Client: The target is a HigA family addiction module antitoxin from Pseudomonadota: MRTITRNAGIRQHNPPHPGEVLAGLWMGPLGLTVTAVADALGVSRKTVSKIVNGGGAITPEMAMRLELAFGASAQSWLGHQSAYDLWQVEQERARLAKQVQRIPQAA

The starting nanobody, numbered sequentially along its chain, is: EVQLVESGGGLVQPGGSLRLSCAASGGTSIIRIIGWFRQAPGKEREFVAAILVGYGETAYADSVKGRFTISADNSKNTAYLQMNSLKPEDTAVYYCAKSDDGTYTDWGQGTLVTVSS

Modelled complex:
Amino acid sequence: MRTITRNAGIRQHNPPHPGEVLAGLWMGPLGLTVTAVADALGVSRKTVSKIVNGGGAITPEMAMRLELAFGASAQSWLGHQSAYDLWQVEQERARLAKQVQRIPQAA
Amino acid sequence: EVQLVESGGGLVQPGGSLRLSCAASGGTSIIRIIGWFRQAPGKEREFVAAILVGYGETAYADSVKGRFTISADNSKNTAYLQMNSLKPEDTAVYYCAKSDDGTYTDWGQGTLVTVSS
């Protein structure tokens, strides 16, 4: 029987929202405005602005659009989103632990 | 407030190497993105390299790809720029900067790199 939970690796403390990565590693360095990015991605400026400001999530479709536009893999973008989302939930660990019971497992 | 101090600049011949350091101190925020920028006399400040600390993801200006390497040491709150195969056009004041929410807001005072015979 395989172990269901393995070493999940070391989670980063308070990882950045993917929008910070987009703005800090791509938009700032390349001199790109929200408008230019929205045009390149084929989405509205509001969509890009929400992501950059931390109010919008990277969906799988958006991750693919970003890969096509910038070359950074869709998996990398989804990884940033997942890390951010898990950190937000980690702050609720104690509350969730009161609601969840460990399922006994055969050795 | 984070304070950033660059070091390692100097005079070097073409083809030579230098390693710049950016030491961060003060503040309570975790540094996520550090970038290096440079400004040559009479030119606008331009991007050189940036790193997402902890994940190791990097970005480079085309003019330095393959010659410069950015890295970071989380235990020392320090970022590095290894510059190899230096050219006269790399002559500039090099600044490190910290990004907050995608905007580079905290800057060092700069370190001069001169590449000439």

Consultant: All the structures and binding effects we discuss are predicted by computation, with none measured at the bench.

Client: What does S99->Y do in the binder's CDR3?

Consultant: Predicted affinity is about the same. Serine only grazes target E20 and G24, while tyrosine rests against both and A23. Binder D101 also stops sitting close to E20's like charge. These apparent gains bring no clear benefit, so the starting design remains the parent, the best design so far.

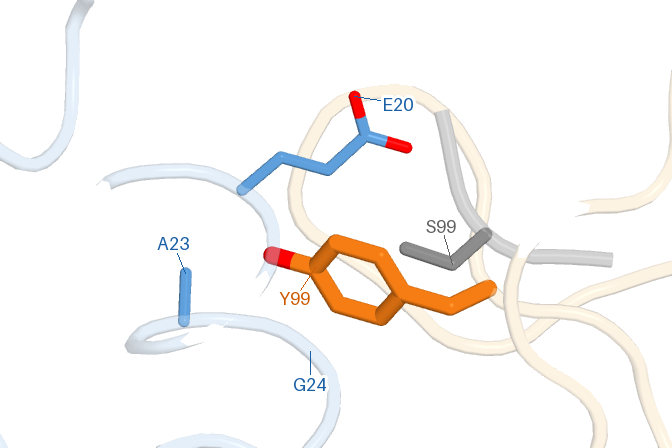
S99->Y beside target E20, A23 and G24, with the old side chain gray, the new one orange and target residues blue. Each close-up shows one of several predicted models, with close polar atoms joined by dashes; the text goes by what most predictions agree on, which may be fewer bonds.

Client: And R32->Y, in CDR1?

Consultant: That swap is computed to be unfavorable. Arginine forms a salt bridge with target E20, hydrogen-bonds to the N14 backbone and lies against P15 and P16. The tyrosine variant has no reliable binding pose, plausibly because a neutral ring cannot replace that charge pairing. R32 stays.

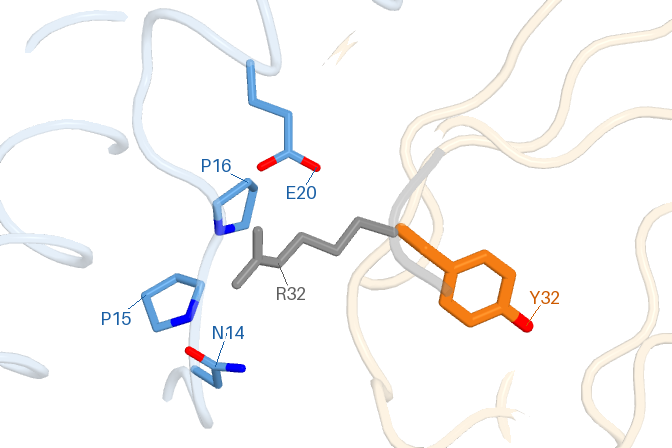
R32->Y with target N14, P15, P16 and E20.

Client: How about D101->E in CDR3?

Consultant: It makes little difference to predicted affinity. Aspartate sits near target E20, negative against negative. The longer glutamate hardly meets E20 but is still an acid, and the parent is unchanged.

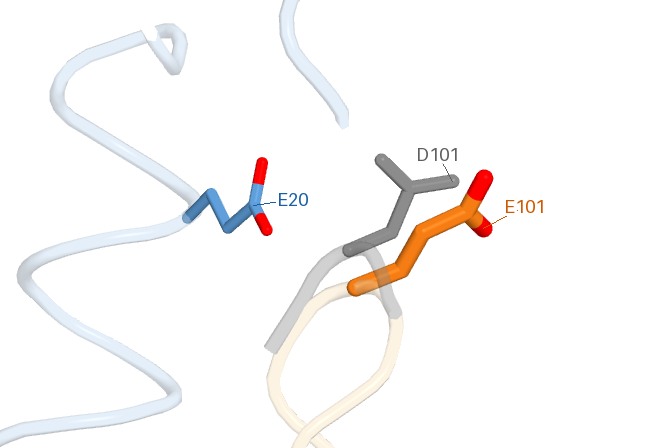
D101->E near target E20.

Client: What happens with Y55->F in CDR2?

Consultant: The computed effect is neutral. Tyrosine lies against target Q12 and H80, and phenylalanine against Q12, P15 and P16. The hydroxyl seems dispensable, but removing it gains nothing, so Y55 remains.

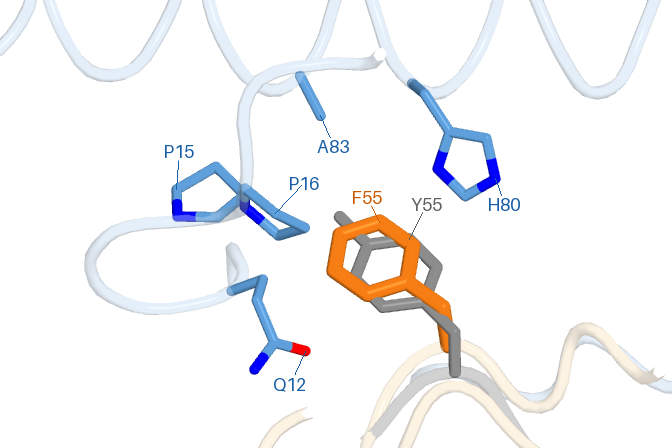
Y55->F among target Q12, P15, P16, H80 and A83.

Client: And its neighbor, G54->A?

Consultant: Predicted affinity holds level. Glycine and alanine both just brush target Q12, so the added methyl finds little to do. The parent keeps glycine.

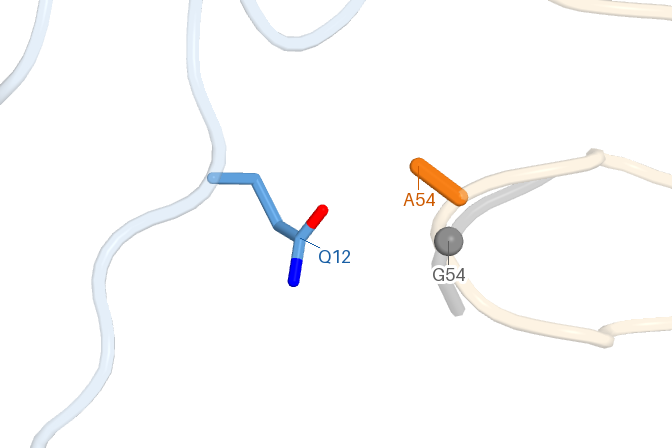
G54->A beside target Q12.

Client: What about D101->Y?

Consultant: Predicted affinity is higher, and this variant becomes the parent. An acid close to target E20 gives way to a neutral ring that packs against it, although binder I33 loses its own E20 contact. Trading repulsion for packing is the likely benefit.

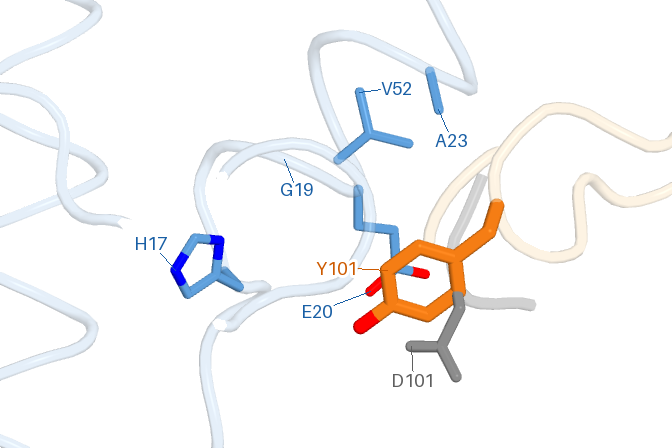
D101->Y with target H17, G19, E20, A23 and V52.

Client: How does Y104->R fare in CDR3?

Consultant: It is computed to be strongly unfavorable. Tyrosine hydrogen-bonds to the backbone of target G24 and leans on P29. With arginine, no dependable pose emerges. A flexible, charged chain may be a poor substitute for a ring against proline. Y104 stays.

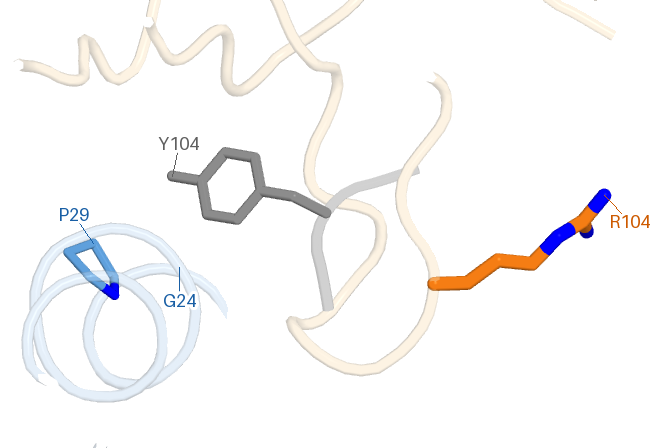
Y104->R laid onto the parent's pose, with target G24 and P29.

Client: And E57->D in CDR2?

Consultant: This swap is computed to be favorable and is carried forward. Glutamate hydrogen-bonds to target S76 and H80 and touches L25. Aspartate keeps both bonds and packs against H80 instead. Binder L52 and Y55 also gain contact with target P16, and binder A59 with L25. The shorter acid may let CDR2 settle more snugly.

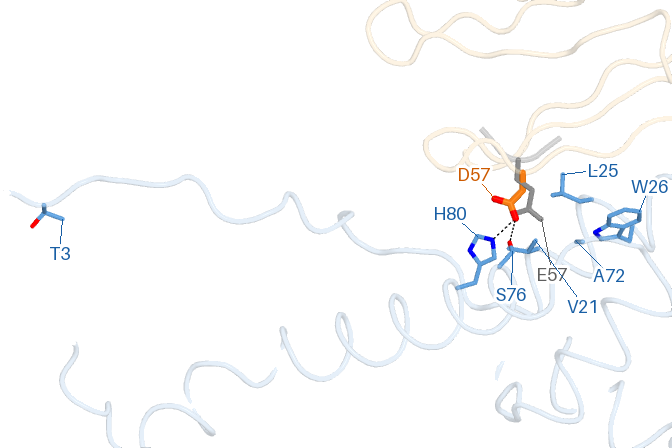
E57->D with target T3, V21, L25, W26, A72, S76 and H80.

Client: What does Y104->V give?

Consultant: Much lower predicted affinity. Valine holds no steady contact, losing tyrosine's links to target G24 and P29. The binder shifts, bringing its I30 against target N14 and its D100 near the like charge of E20. Valine is hydrophobic but probably too short, and the parent stands.

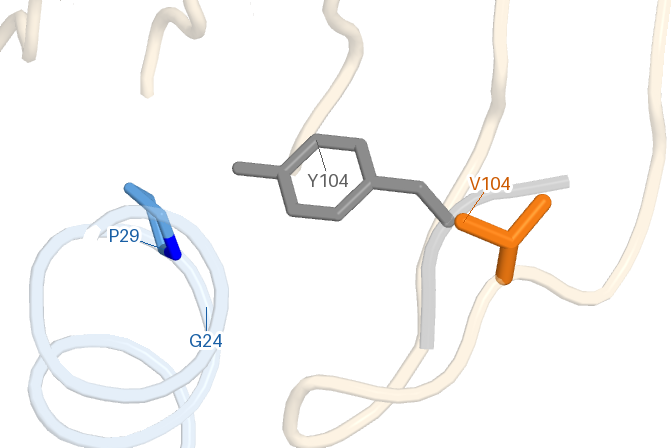
Y104->V with target G24 and P29.

Client: And Y104->K?

Consultant: Predicted affinity is far lower here too. Lysine offers length but no flat face to replace tyrosine's against target P29, which may be why the variant has no trustworthy pose. It is dropped.

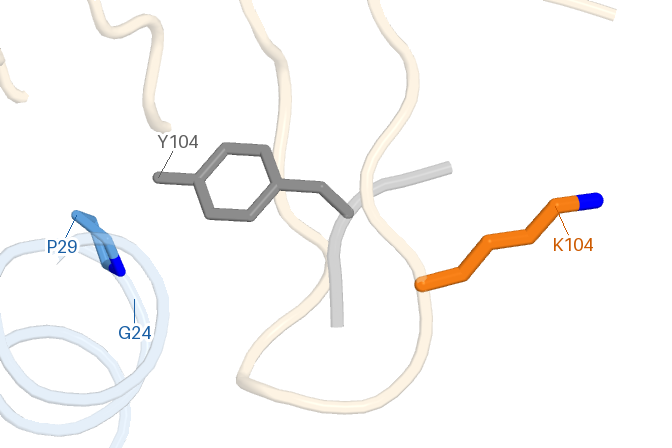
Y104->K with target G24 and P29.

Client: What about Y104->R now that the parent carries D57?

Consultant: Again the swap is computed to be strongly unfavorable. Tyrosine's contacts with target G24 and P29 give way to an uncertain pose, so the CDR2 change does not rescue arginine. Y104 is retained.

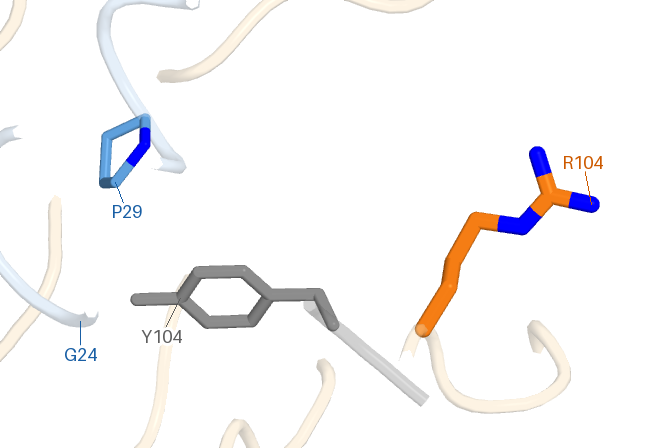
Y104->R overlaid on the D57 parent's pose, with target G24 and P29.

Client: How does G102->S do in CDR3?

Consultant: Predicted affinity is lower, so glycine stays. It skims target A23, G24 and G28, while serine skims only A23 and G28, and binder A59 loses contact with target L25. These small changes explain little, though the loop may need glycine's flexibility.

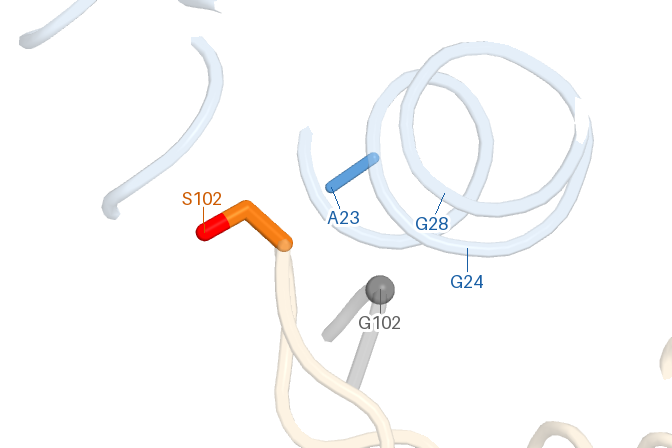
G102->S beside target A23, G24 and G28.

Client: And Y101->I?

Consultant: The computed effect is strongly unfavorable. Tyrosine's packing on target E20 is replaced by glancing contact with A23 and V52. Binder A59 also loses target L25, and binder Y104 loses P29. Isoleucine's branching near the backbone may unsettle the loop. The parent keeps Y101.

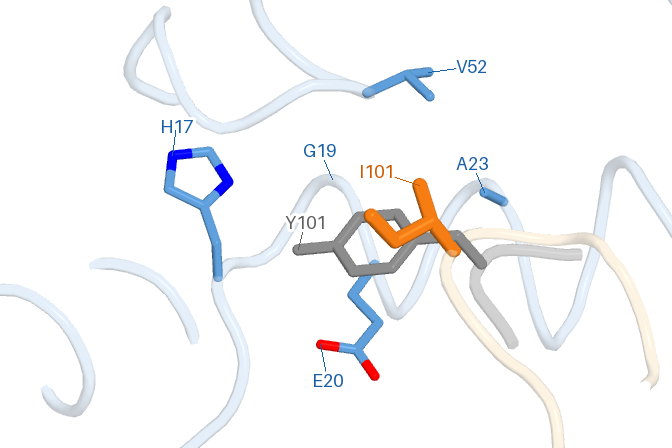
Y101->I with target H17, G19, E20, A23 and V52.

Client: What comes of D57->Y?

Consultant: Predicted affinity is much lower. Aspartate hydrogen-bonds to target S76 and H80, whereas the tyrosine variant cannot be placed with confidence. A bulky ring probably fits badly where either acid can bond to both residues. D57 remains.

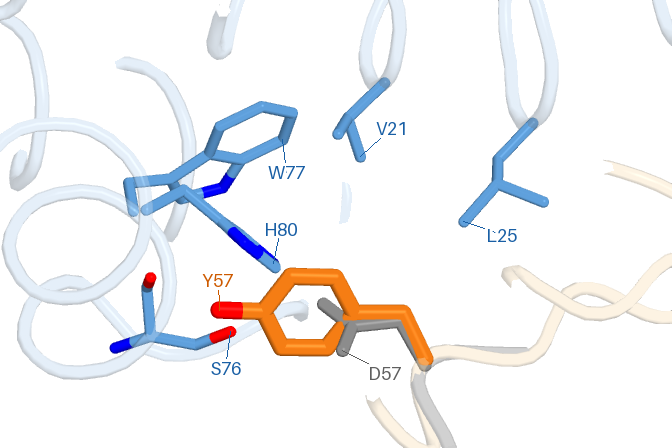
D57->Y laid onto the parent's pose, with target V21, L25, S76, W77 and H80.

Client: And A59->N, also in CDR2?

Consultant: Predicted affinity is higher, making this the new parent. Alanine simply touches target L25. Asparagine keeps that contact, reaches W26 and hydrogen-bonds to the L25 backbone. Its amide appears to suit that backbone group well enough to outweigh binder L52 losing contact with target P16.

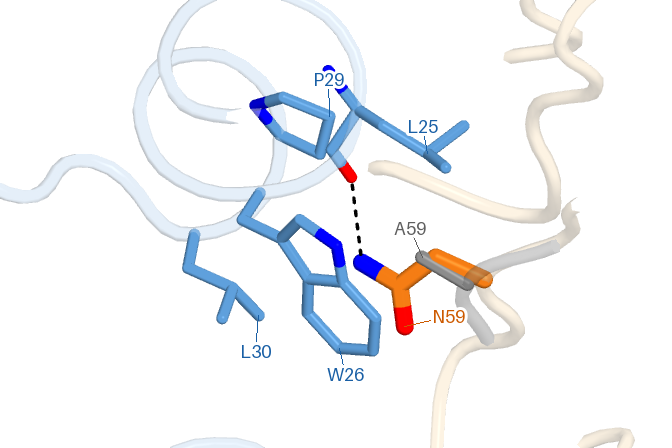
A59->N with target L25, W26, P29 and L30.

Client: What does G54->E do?

Consultant: Predicted affinity is essentially unchanged. Like glycine, glutamate only brushes target Q12. Binder Y101 picks up contact with target G19, without evident benefit, and the swap is not kept.

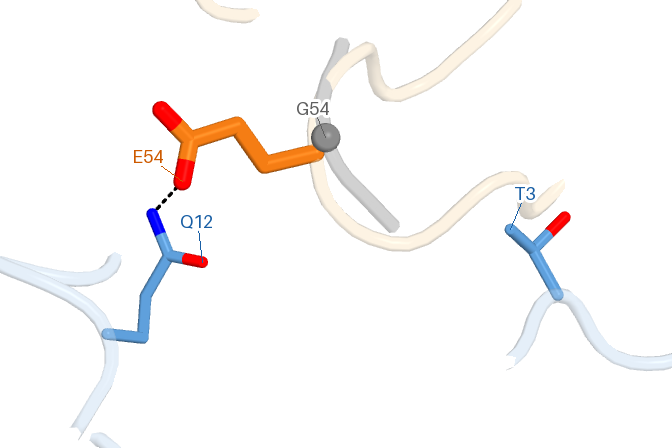
G54->E near target T3 and Q12.

Client: How about Y104->F?

Consultant: It is computed to be neutral. Phenylalanine gives up the hydrogen bond to target G24 but still rests on P29. Binder S99 now bonds to the G24 backbone, and binder Y101 gains contact with target A23. Set beside arginine, lysine and valine, this suggests the ring matters more than the hydroxyl. The parent is unchanged.

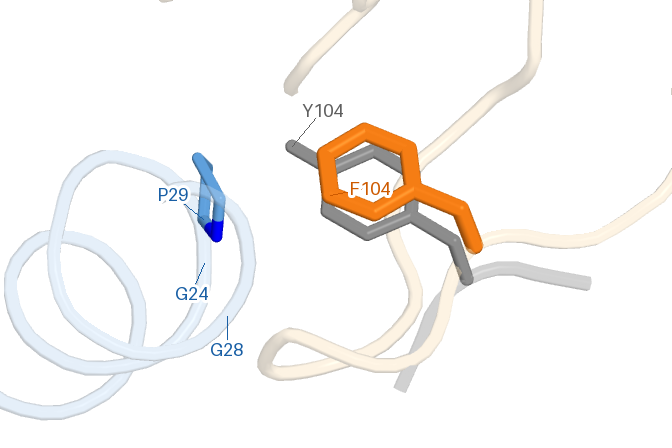
Y104->F with target G24, G28 and P29.

Client: And Y101->M?

Consultant: Predicted affinity is similar, so tyrosine stays. In this parent it packs against target E20 and V52, and methionine keeps only E20. An aromatic ring thus seems optional here, provided a neutral side chain can lie along E20, which isoleucine does not.

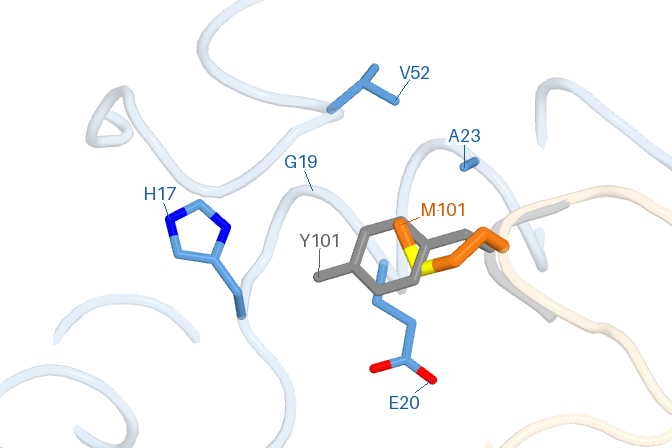
Y101->M with target H17, G19, E20, A23 and V52.

Client: What about G54->R?

Consultant: There is no clear change in predicted affinity. Arginine, like glycine, makes only passing contact with target Q12. Neither size nor charge seems to count at this position, and the parent keeps G54.

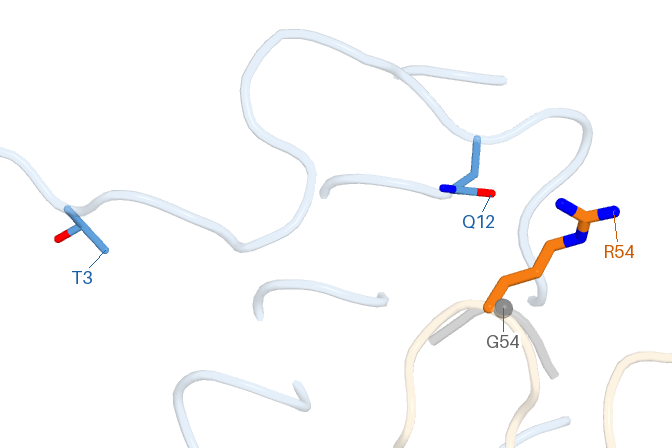
G54->R near target T3 and Q12.

Client: Which design comes out best overall?

Consultant: The one carrying E57->D + A59->N + D101->Y. Its predicted affinity is far higher than the starting design's, and its interface is modelled with confidence. Its sequence is: EVQLVESGGGLVQPGGSLRLSCAASGGTSIIRIIGWFRQAPGKEREFVAAILVGYGDTNYADSVKGRFTISADNSKNTAYLQMNSLKPEDTAVYYCAKSDYGTYTDWGQGTLVTVSS

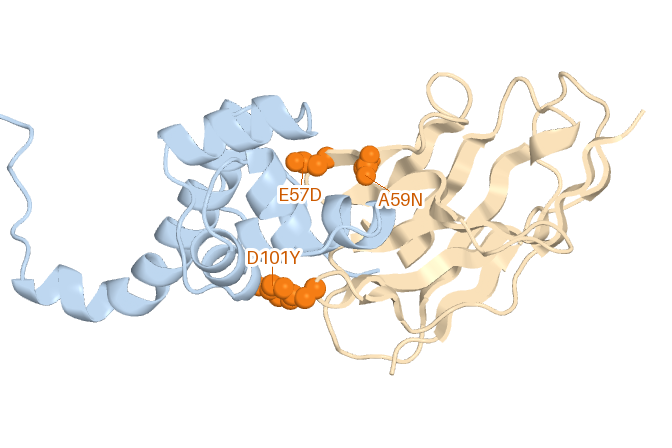
The final complex, with the target pale blue, the binder pale orange and the side chains that differ from the start as orange spheres.

Client: So what does this target want from a binder?

Consultant: The predictions favor meeting target E20 with a positive charge and neutral packing. Binder R32 supplies the salt bridge while also gripping the target's N14 and P16 loop, and tyrosine or methionine at binder 101 lies along E20. They favor an aromatic ring at binder 104, against target P29.

In CDR2, they favor a short acid at 57, bonding to target S76 and H80, and asparagine at 59, bonding to the backbone of target L25. Binder 55 takes either tyrosine or phenylalanine, and 54 accepts every swap tried. Binder I33, F47 and L52 add modelled packing on target G24, P29 and V21 respectively, though no variant tests them.

The predictions argue against tyrosine at binder 32 or 57, an acid or isoleucine at 101, serine in place of G102, and arginine, lysine or valine at 104.